Fitting a nanobody to a methyltransferase surface

A surface that mixes exposed hydrophobic side chains with charged and hydrogen-bonding groups poses an awkward problem: a binder must cover the greasy parts without burying the polar ones unpartnered. Here that surface belonged to a class I SAM-dependent methyltransferase from Actinomycetes, and the binder was a 118-residue nanobody. All structures and all effects of sequence changes were computed, not measured.

The target sequence: MGDHRSVEDLHAPPALNHPPASFELIMLFAVLTCVPSDTAQRELTAELHRLLAPGGVLYVSDLMLQTDDHHKDRYHRSPAGTPYGVFTTTDGAVCRHHDREHLRGLLADFDLTAERRLEVPTMNGSRATAVQLLAHRR

The starting nanobody: QVKLEESGGGLVQAGGSLRLSCAASGRRLGIYELGWFRQTPGKERELVAAIDMFLFDTHYADSVKGRFTISRDNAKSTVYLQMNSLKPEDTAVYYCAAILAVVWDKYWGPGTQVTVSS

The two are predicted to dock like this:
Amino acid sequence: MGDHRSVEDLHAPPALNHPPASFELIMLFAVLTCVPSDTAQRELTAELHRLLAPGGVLYVSDLMLQTDDHHKDRYHRSPAGTPYGVFTTTDGAVCRHHDREHLRGLLADFDLTAERRLEVPTMNGSRATAVQLLAHRR
Amino acid sequence: QVKLEESGGGLVQAGGSLRLSCAASGRRLGIYELGWFRQTPGKERELVAAIDMFLFDTHYADSVKGRFTISRDNAKSTVYLQMNSLKPEDTAVYYCAAILAVVWDKYWGPGTQVTVSS
Repeated sequence: MGDHRSVEDLHAPPALNHPPASFELIMLFAVLTCVPSDTAQRELTAELHRLLAPGGVLYVSDLMLQTDDHHKDRYHRSPAGTPYGVFTTTDGAVCRHHDREHLRGLLADFDLTAERRLEVPTMNGSRATAVQLLAHRR
Repeated sequence: QVKLEESGGGLVQAGGSLRLSCAASGRRLGIYELGWFRQTPGKERELVAAIDMFLFDTHYADSVKGRFTISRDNAKSTVYLQMNSLKPEDTAVYYCAAILAVVWDKYWGPGTQVTVSS
């Protein structure tokens, strides 16, 4: 029961030094938002695929692209050449929100077995759109 | 399974300062937002300050803007509330709160008393 890992604070996924098929479950809770580069995301998902045992589960929980004017304005202020959904926070961090098509494409080598969208509260009383995904390594 | 522990509360004279800390332990994975609420007897908890762990956005109640600063230490999953120029009206129980991406619901610490004497 203690052989699953979660990946919360990965800014440098290549630092995961484990043999292939080491995990039955990997949890990406609020991780993809912190990995804005397409290349870095592909490297991360390739590494997650290597680390999961066949039939192993990837559980993703993160925010999606938001549709309110505040977030749209932030997405549009990003430099030219960056993917839509990338933005800079007030303290200078670079983050990214994703739509469903991007997430499904990123997980194309997995068998996506569940997807749930939800409206979640924020502490200031607003609401955000989040997603929960279960994907199985084939 | 997440455990939130506040510290730094106490008695202080008006005009003084306090620094509250909230440390998350246990299953800290997926903390999306951390914040501080406060409550006086007979009133609902009110948001004081919050910081988004993904967006780095900060929010403050109007009554504390310019006096309180929320900050974080991602390496320790710890958030701080620096409270300067304290007023008797700031007297309350201060609660740390977290929203976790696994369930998208609020978790609360046990609270710490801040008392500002005139």

Numbering runs sequentially along each chain and follows no antibody scheme. In the starting model, target Met123 lay among binder Glu33, Phe37, Leu47, Ala50, Ile99 and Lys106. CDR3 met the target strands bearing Phe29, Ser61 and Leu63, while CDR2 reached toward target Arg74 and Phe87. A script chose the swaps, and each mutant was built on and compared with the best design so far, the incumbent.

Bearing Gly35Val, Leu55Tyr, Ala97Met and Ile99Phe, the first mutant was predicted to bind far less strongly. Binder Ile99 had rested on target Thr122 and Met123, with Gly35 and Ala97 just grazing that methionine, while Leu55 in CDR2 lay against target Phe87 and His97. The mutant had no reliable placement. Enlarging three residues around one methionine may have crowded it out, although the tyrosine could also have contributed.

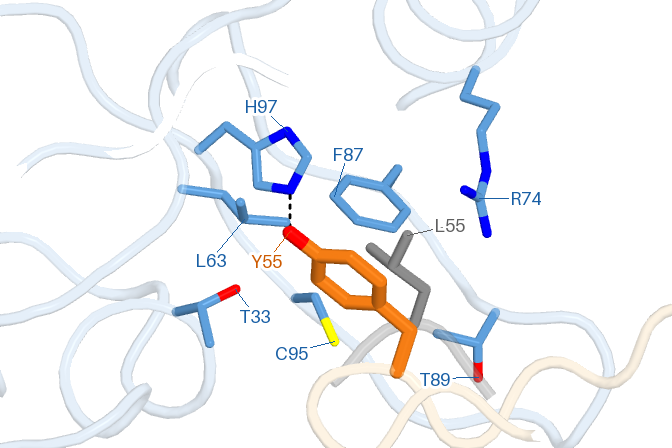
Leu55Tyr near target Arg74, Phe87 and His97, with the old side chain gray, the new one orange and target residues blue. Each close-up shows one of several predicted models, with close polar atoms joined by dashes; a bond that most other predictions lack is treated as absent in the text.

As a variant of the starting design, Leu29Pro with Phe54Leu was computed to be about equally effective, and was not kept. In CDR1, proline traded a backbone hydrogen bond to target Glu8 for contact with target Phe29. In CDR2, leucine covered target Ala30, Thr33 and Leu63 as phenylalanine had, suggesting that this patch did not require an aromatic ring.

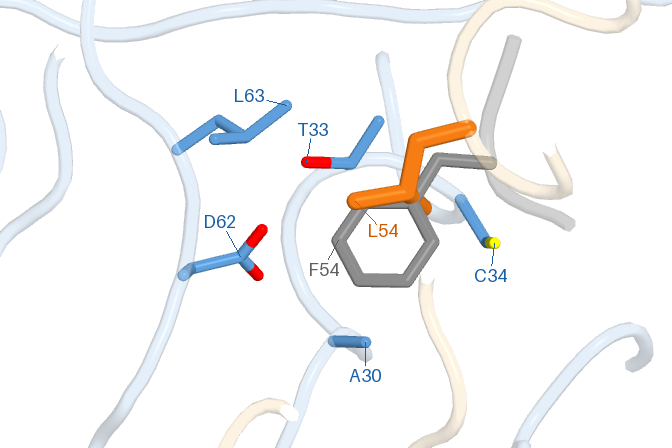
Phe54Leu beside target Ala30, Thr33 and Leu63.

Predicted affinity after Gly30Ser, Tyr32Lys and Leu55Ile improved, and this mutant became the incumbent. Where glycine had made scant contact, Ser30 in CDR1 hydrogen-bonded to target Asp9 and leaned on target Phe29. Binder Lys32 kept the tyrosine's contact with target Leu63 and added Ala30, while binder Ile55 stayed on target Phe87 and exchanged His97 for Thr89 and Cys95. The closer engagement of CDR1 was a plausible cause, but no swap was isolated.

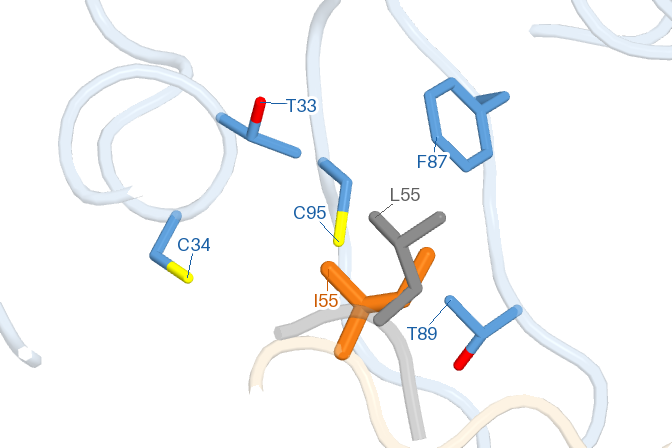
Leu55Ile with target Phe87, Thr89 and Cys95, the old binder laid onto the new pose.

Put simply, Glu33Phe was expected to make the binder stick far less tightly. This CDR1 glutamate had lain against target Met123 and hydrogen-bonded to its backbone. No trustworthy complex emerged with phenylalanine, which cannot make that bond and is bulkier. Even beside a methionine, a polar anchor was apparently worth more than added hydrophobic surface.

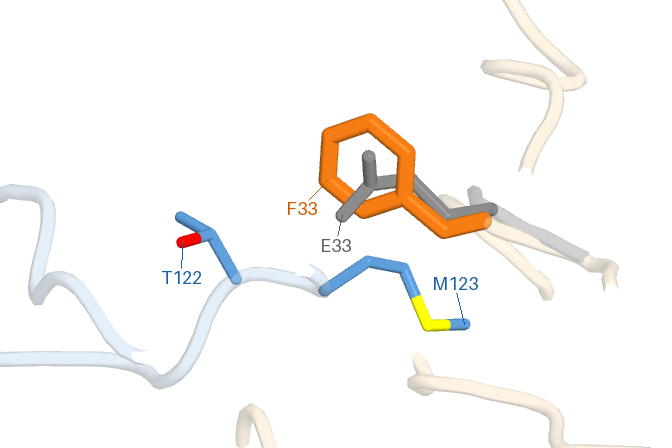
Glu33Phe beside target Thr122 and Met123, the mutant laid onto the earlier design's pose.

With Trp104Phe in CDR3, the binder was modelled as binding less strongly. The tryptophan had hydrogen-bonded to target Ser61 while spanning Asp62, Leu63, Val120 and Ala130. The mutant's position was uncertain, but phenylalanine lacks both the indole NH and the breadth of the double ring, and either loss could have mattered.

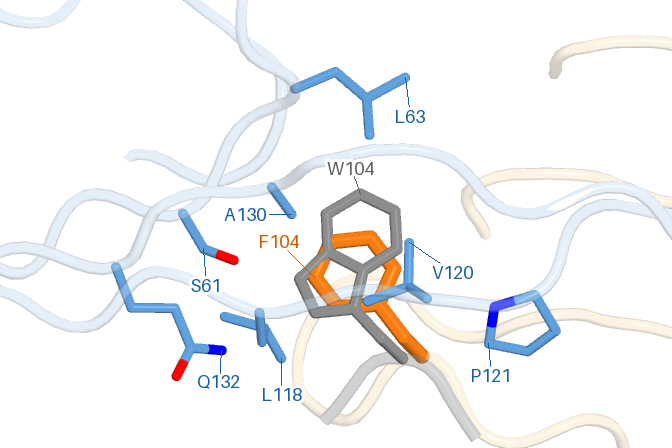
Trp104Phe among target Ser61, Leu63, Val120 and Ala130.

The mutant combining Leu29Asp and Ile99Lys was a far weaker binder in the prediction, with no settled orientation on the target. Binder Leu29 had bonded to target His11 through its backbone, which aspartate could in principle also do. Ile99 had covered target Thr122 and Met123, so a charge in that hydrophobic contact seemed the likelier problem.

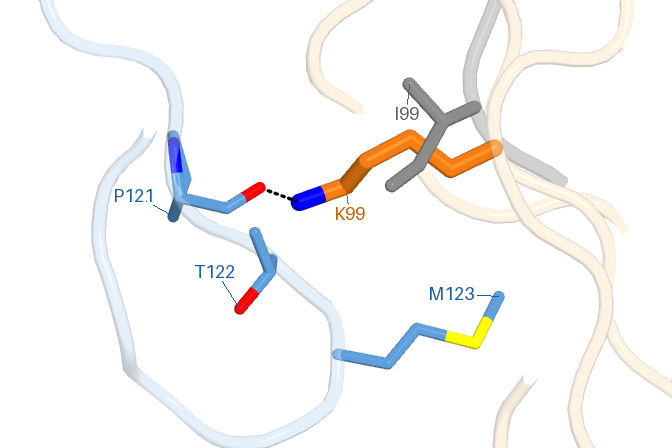
Ile99Lys next to target Pro121, Thr122 and Met123.

After Ser30Val and Glu33Lys, computed affinity fell steeply, and the complex could not be modelled with confidence. Valine removed the hydroxyl from a residue that had bonded to target Asp9. Lysine reversed the charge facing the backbone of target Met123, replacing a hydrogen-bond acceptor with a donor. That fitted an anchoring role for binder Glu33, though the swaps could not be separated.

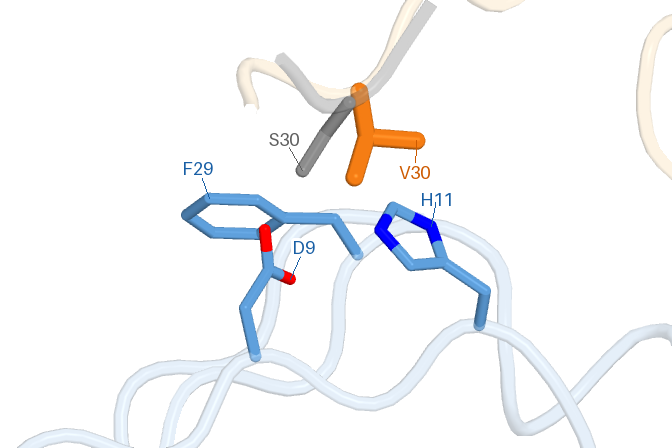
Ser30Val near target Asp9, His11 and Phe29, the mutant laid onto the earlier design's pose.

Together, Glu33Phe, Ile55Glu, Asp57His and Trp104Ile made the predicted grip far looser. Besides repeating the damaging swap at binder position 33, this mutant gave up the indole beside target Ser61, the aspartate paired with target Arg74 and the isoleucine on target Phe87. With so much disturbed and no dependable structure, it said little about any one position.

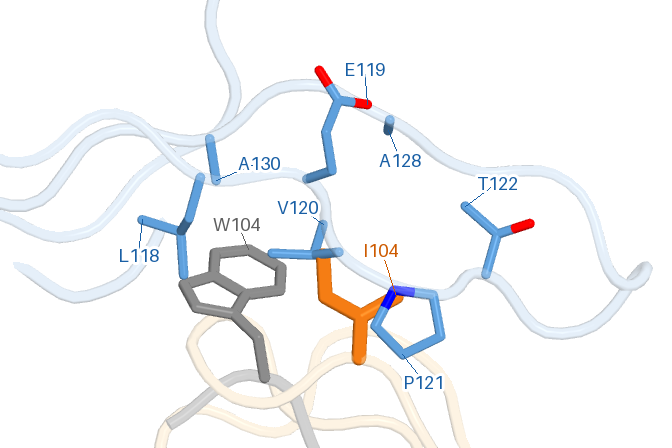
Trp104Ile near target Leu118, Val120 and Ala130, the mutant laid onto the earlier design's pose.

Carrying Ala50Arg, Val102Ile and Lys106Gln, the nanobody was expected to bind much less strongly. Ala50 in CDR2 had sat directly against target Met123. In CDR3, Val102 had touched target Phe29 and bonded through its backbone to Gln132, while binder Lys106 only skimmed the surface. The new contacts were unresolved, but a long, charged arginine in an alanine's space was the most suspect change.

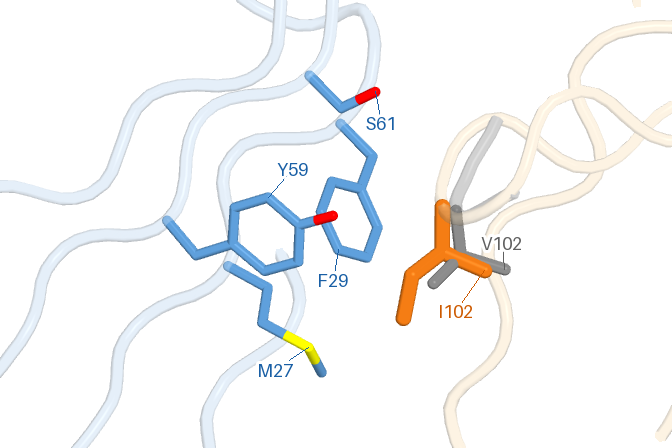
Val102Ile with target Met27, Phe29, Tyr59 and Ser61.

Relative to the incumbent, the Lys32Tyr, Met53Trp and Ile55Glu mutant was a weaker predicted binder. Binder Lys32 had contacted target Ala30 and Leu63, and binder Ile55 had covered target Phe87, Thr89 and Cys95, whereas Met53 in CDR2 had no consistent partner. A bulky tryptophan might have distorted that loop, but without a credible pose the contacts gave no answer.

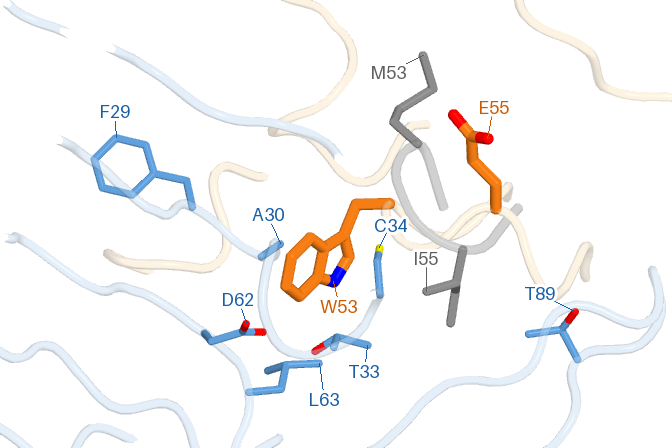
Ile55Glu and Met53Trp with target Phe29, Thr33, Leu63 and Thr89, the mutant laid onto the earlier design's pose.

Modelled affinity after Ile55Glu alone rose, giving a new incumbent. Where isoleucine had offered only packing, glutamate kept the contact with target Phe87 and added a salt bridge to Arg74, hydrogen bonds to His71 and His97, and a backbone-to-backbone bond with Thr90. Its methylenes probably suited the aromatic ring while its carboxylate satisfied the polar neighbours. Elsewhere, binder Arg28 paired with target Asp9. Two losing combinations had therefore concealed a useful swap.

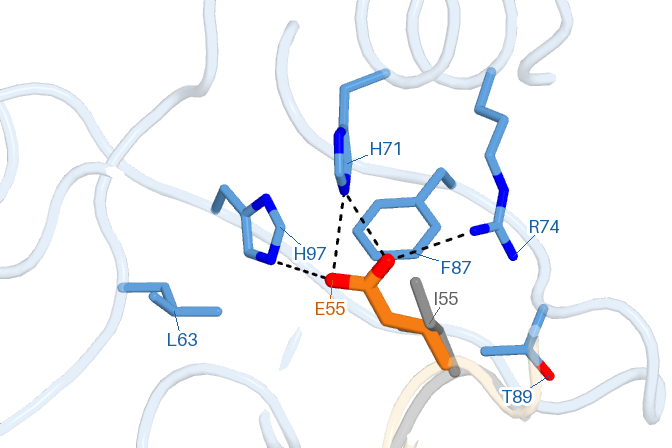
Ile55Glu among target His71, Arg74, Phe87 and His97, the old binder laid onto the new pose.

In plain terms, Leu29Phe with Gly35Ala made the binder stick less tightly in the model. The new phenylalanine lost the leucine's backbone bond to target His11 and made only glancing contacts, although binder Ala35 now reached target Met123. Binder Arg28 lost its salt bridge, and CDR2 lost hydrogen bonds to target His70 and His71. Gains elsewhere, including a bond from binder Ser30 to target Ser6, left the cause unclear.

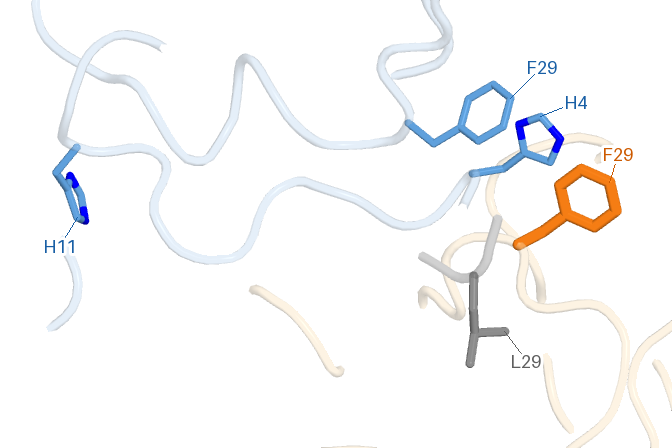
The binder's Leu29Phe swap near target His4, His11 and Phe29.

Bearing Phe54Ile, the binder was predicted to bind more strongly, and the swap was carried forward. In the incumbent, this CDR2 ring had touched only target Ala30; isoleucine also reached Thr33 and Cys34 on the adjoining helix. A compact, branched side chain seemed to fit there better. The bonds to target Asp9, His70 and His71 lost in the previous mutant disappeared here too, so those losses alone were unlikely to explain that setback.

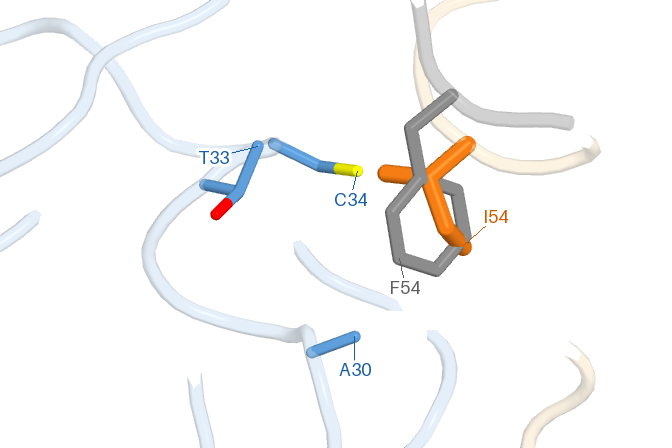
Phe54Ile beside target Ala30, Thr33 and Cys34.

As a variant of this incumbent, Ile99Lys, Val102Leu and Trp104Phe gave a weaker computed binder. Lys99 still lay on target Thr122 and Met123 and even bonded to the backbone of Pro121, but CDR3 rearranged. Binder Phe104 retreated to target Pro121, and binder Leu102 moved onto the tryptophan's former patch, abandoning target Phe29 and the backbone bond to Gln132. The tryptophan may thus have helped hold the loop in register.

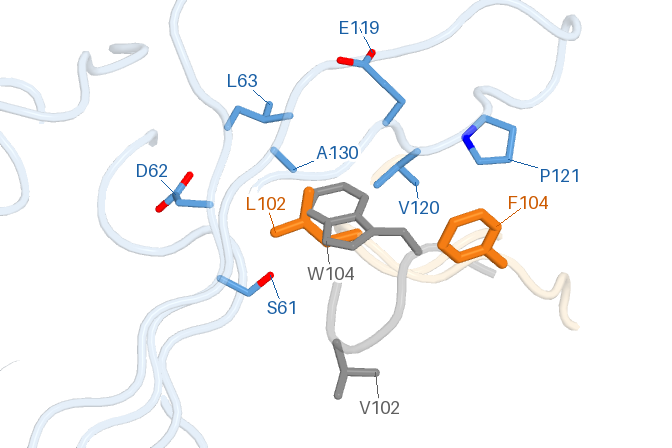
Trp104Phe and Val102Leu with target Ser61, Leu63, Pro121 and Ala130.

Expected affinity after Leu29Asp alone was essentially unchanged, and the incumbent stayed. By now the leucine merely brushed target Glu8, and aspartate found no lasting partner. Binder Ser30 lost its bond to the backbone of target Phe29 at no evident cost. Although the background differed, this pointed toward Ile99Lys as the liability when those two swaps were paired earlier.

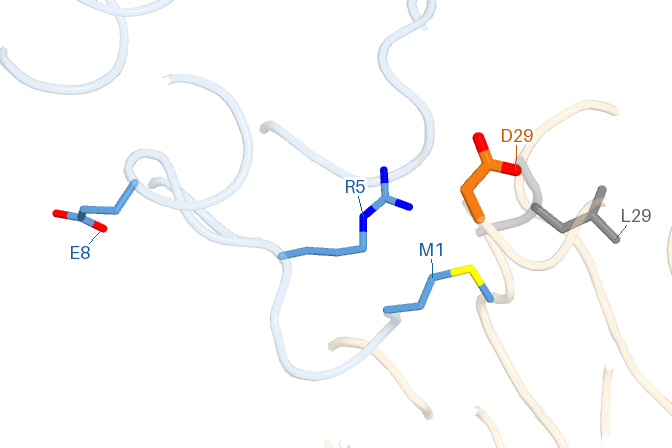
Leu29Asp near target Met1, Arg5 and Glu8.

Ser30Arg with Asp57Glu tightened the predicted hold, and both were kept. Like serine, binder Arg30 lay against target Phe29 and bonded to its backbone, but it extended both kinds of contact to target Ala30. Binder Glu57 preserved the aspartate's salt bridge with target Arg74. The visible gain was at the arginine, though the longer acid may also have helped.

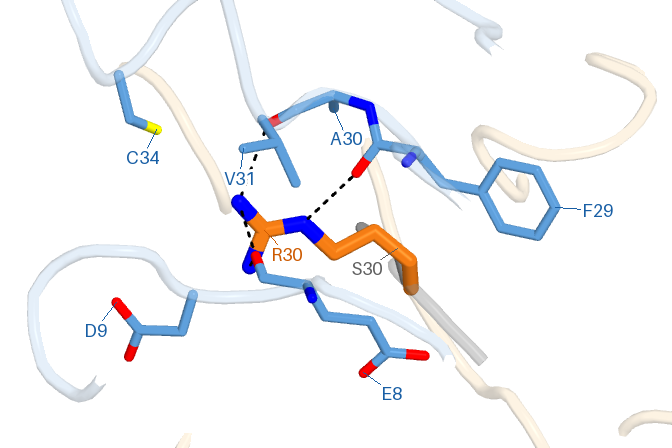
Ser30Arg with target Asp9, Phe29 and Ala30.

With Leu34Met, Leu100Thr, Ala101Leu and Val102Leu, the binder was computed to bind more strongly and became the incumbent. Binder position 34 still only grazed target Met123, and position 100 remained without a steady partner. In CDR3, Leu101 added packing against target Ala30 and Ser61, and Leu102 reached target Tyr59. Both stayed on target Phe29 and kept their respective backbone bonds to Ser61 and Gln132. Fuller hydrophobic coverage probably helped, with binder Trp104 in place this time, but the credit belonged to the set.

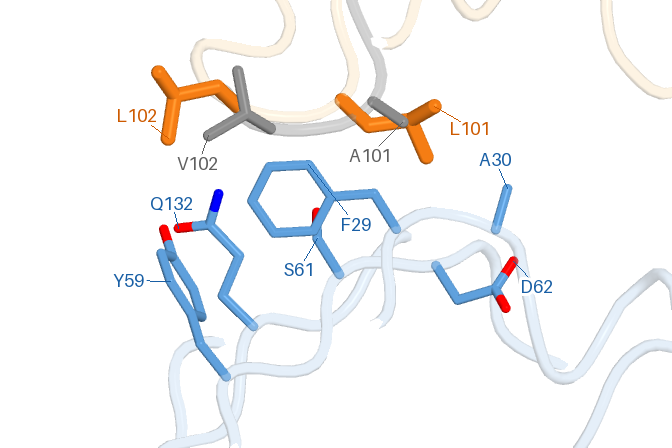
Ala101Leu and Val102Leu among target Phe29, Tyr59, Ser61 and Gln132.

That mutant was the best overall, predicted to bind far better than the start. It carried Gly30Arg, Tyr32Lys, Leu34Met, Phe54Ile, Leu55Glu, Asp57Glu, Leu100Thr, Ala101Leu and Val102Leu.

Its sequence: QVKLEESGGGLVQAGGSLRLSCAASGRRLRIKEMGWFRQTPGKERELVAAIDMIEFETHYADSVKGRFTISRDNAKSTVYLQMNSLKPEDTAVYYCAAITLLVWDKYWGPGTQVTVSS

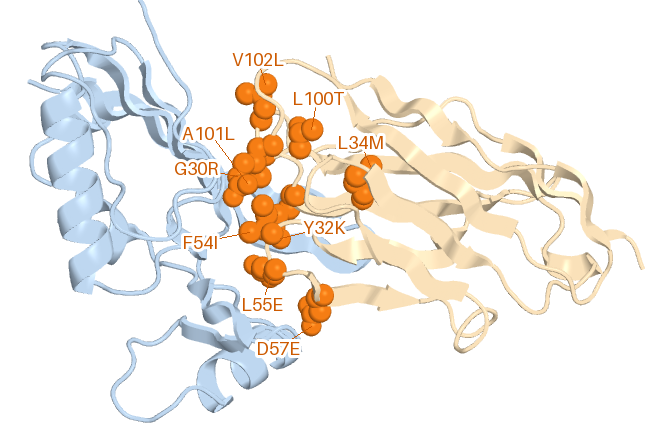
The final complex, with the target pale blue, the binder pale orange and side chains that differ from the start as orange spheres.

The predictions favored preserving the cradle around target Met123: binder Glu33 for the backbone hydrogen bond, Ile99, Phe37 and Leu47 for packing, and small residues at 35, 50 and 97. Every mutant that added bulk or positive charge there fared worse, though most carried other swaps too. They also favored keeping binder Trp104, whose smaller replacements appeared only in losing mutants, alongside leucines at 101 and 102 that covered target Phe29 with their backbone bonds intact.

In CDR2, the models preferred isoleucine at 54 against the target's Ala30 patch, and acids at 55 and 57 facing target Arg74 and the nearby histidines. In CDR1, they favored a hydrogen-bond donor such as arginine at 30, within reach of target Asp9 and the backbone of Phe29 and Ala30, while nothing tried at binder position 29 brought a gain.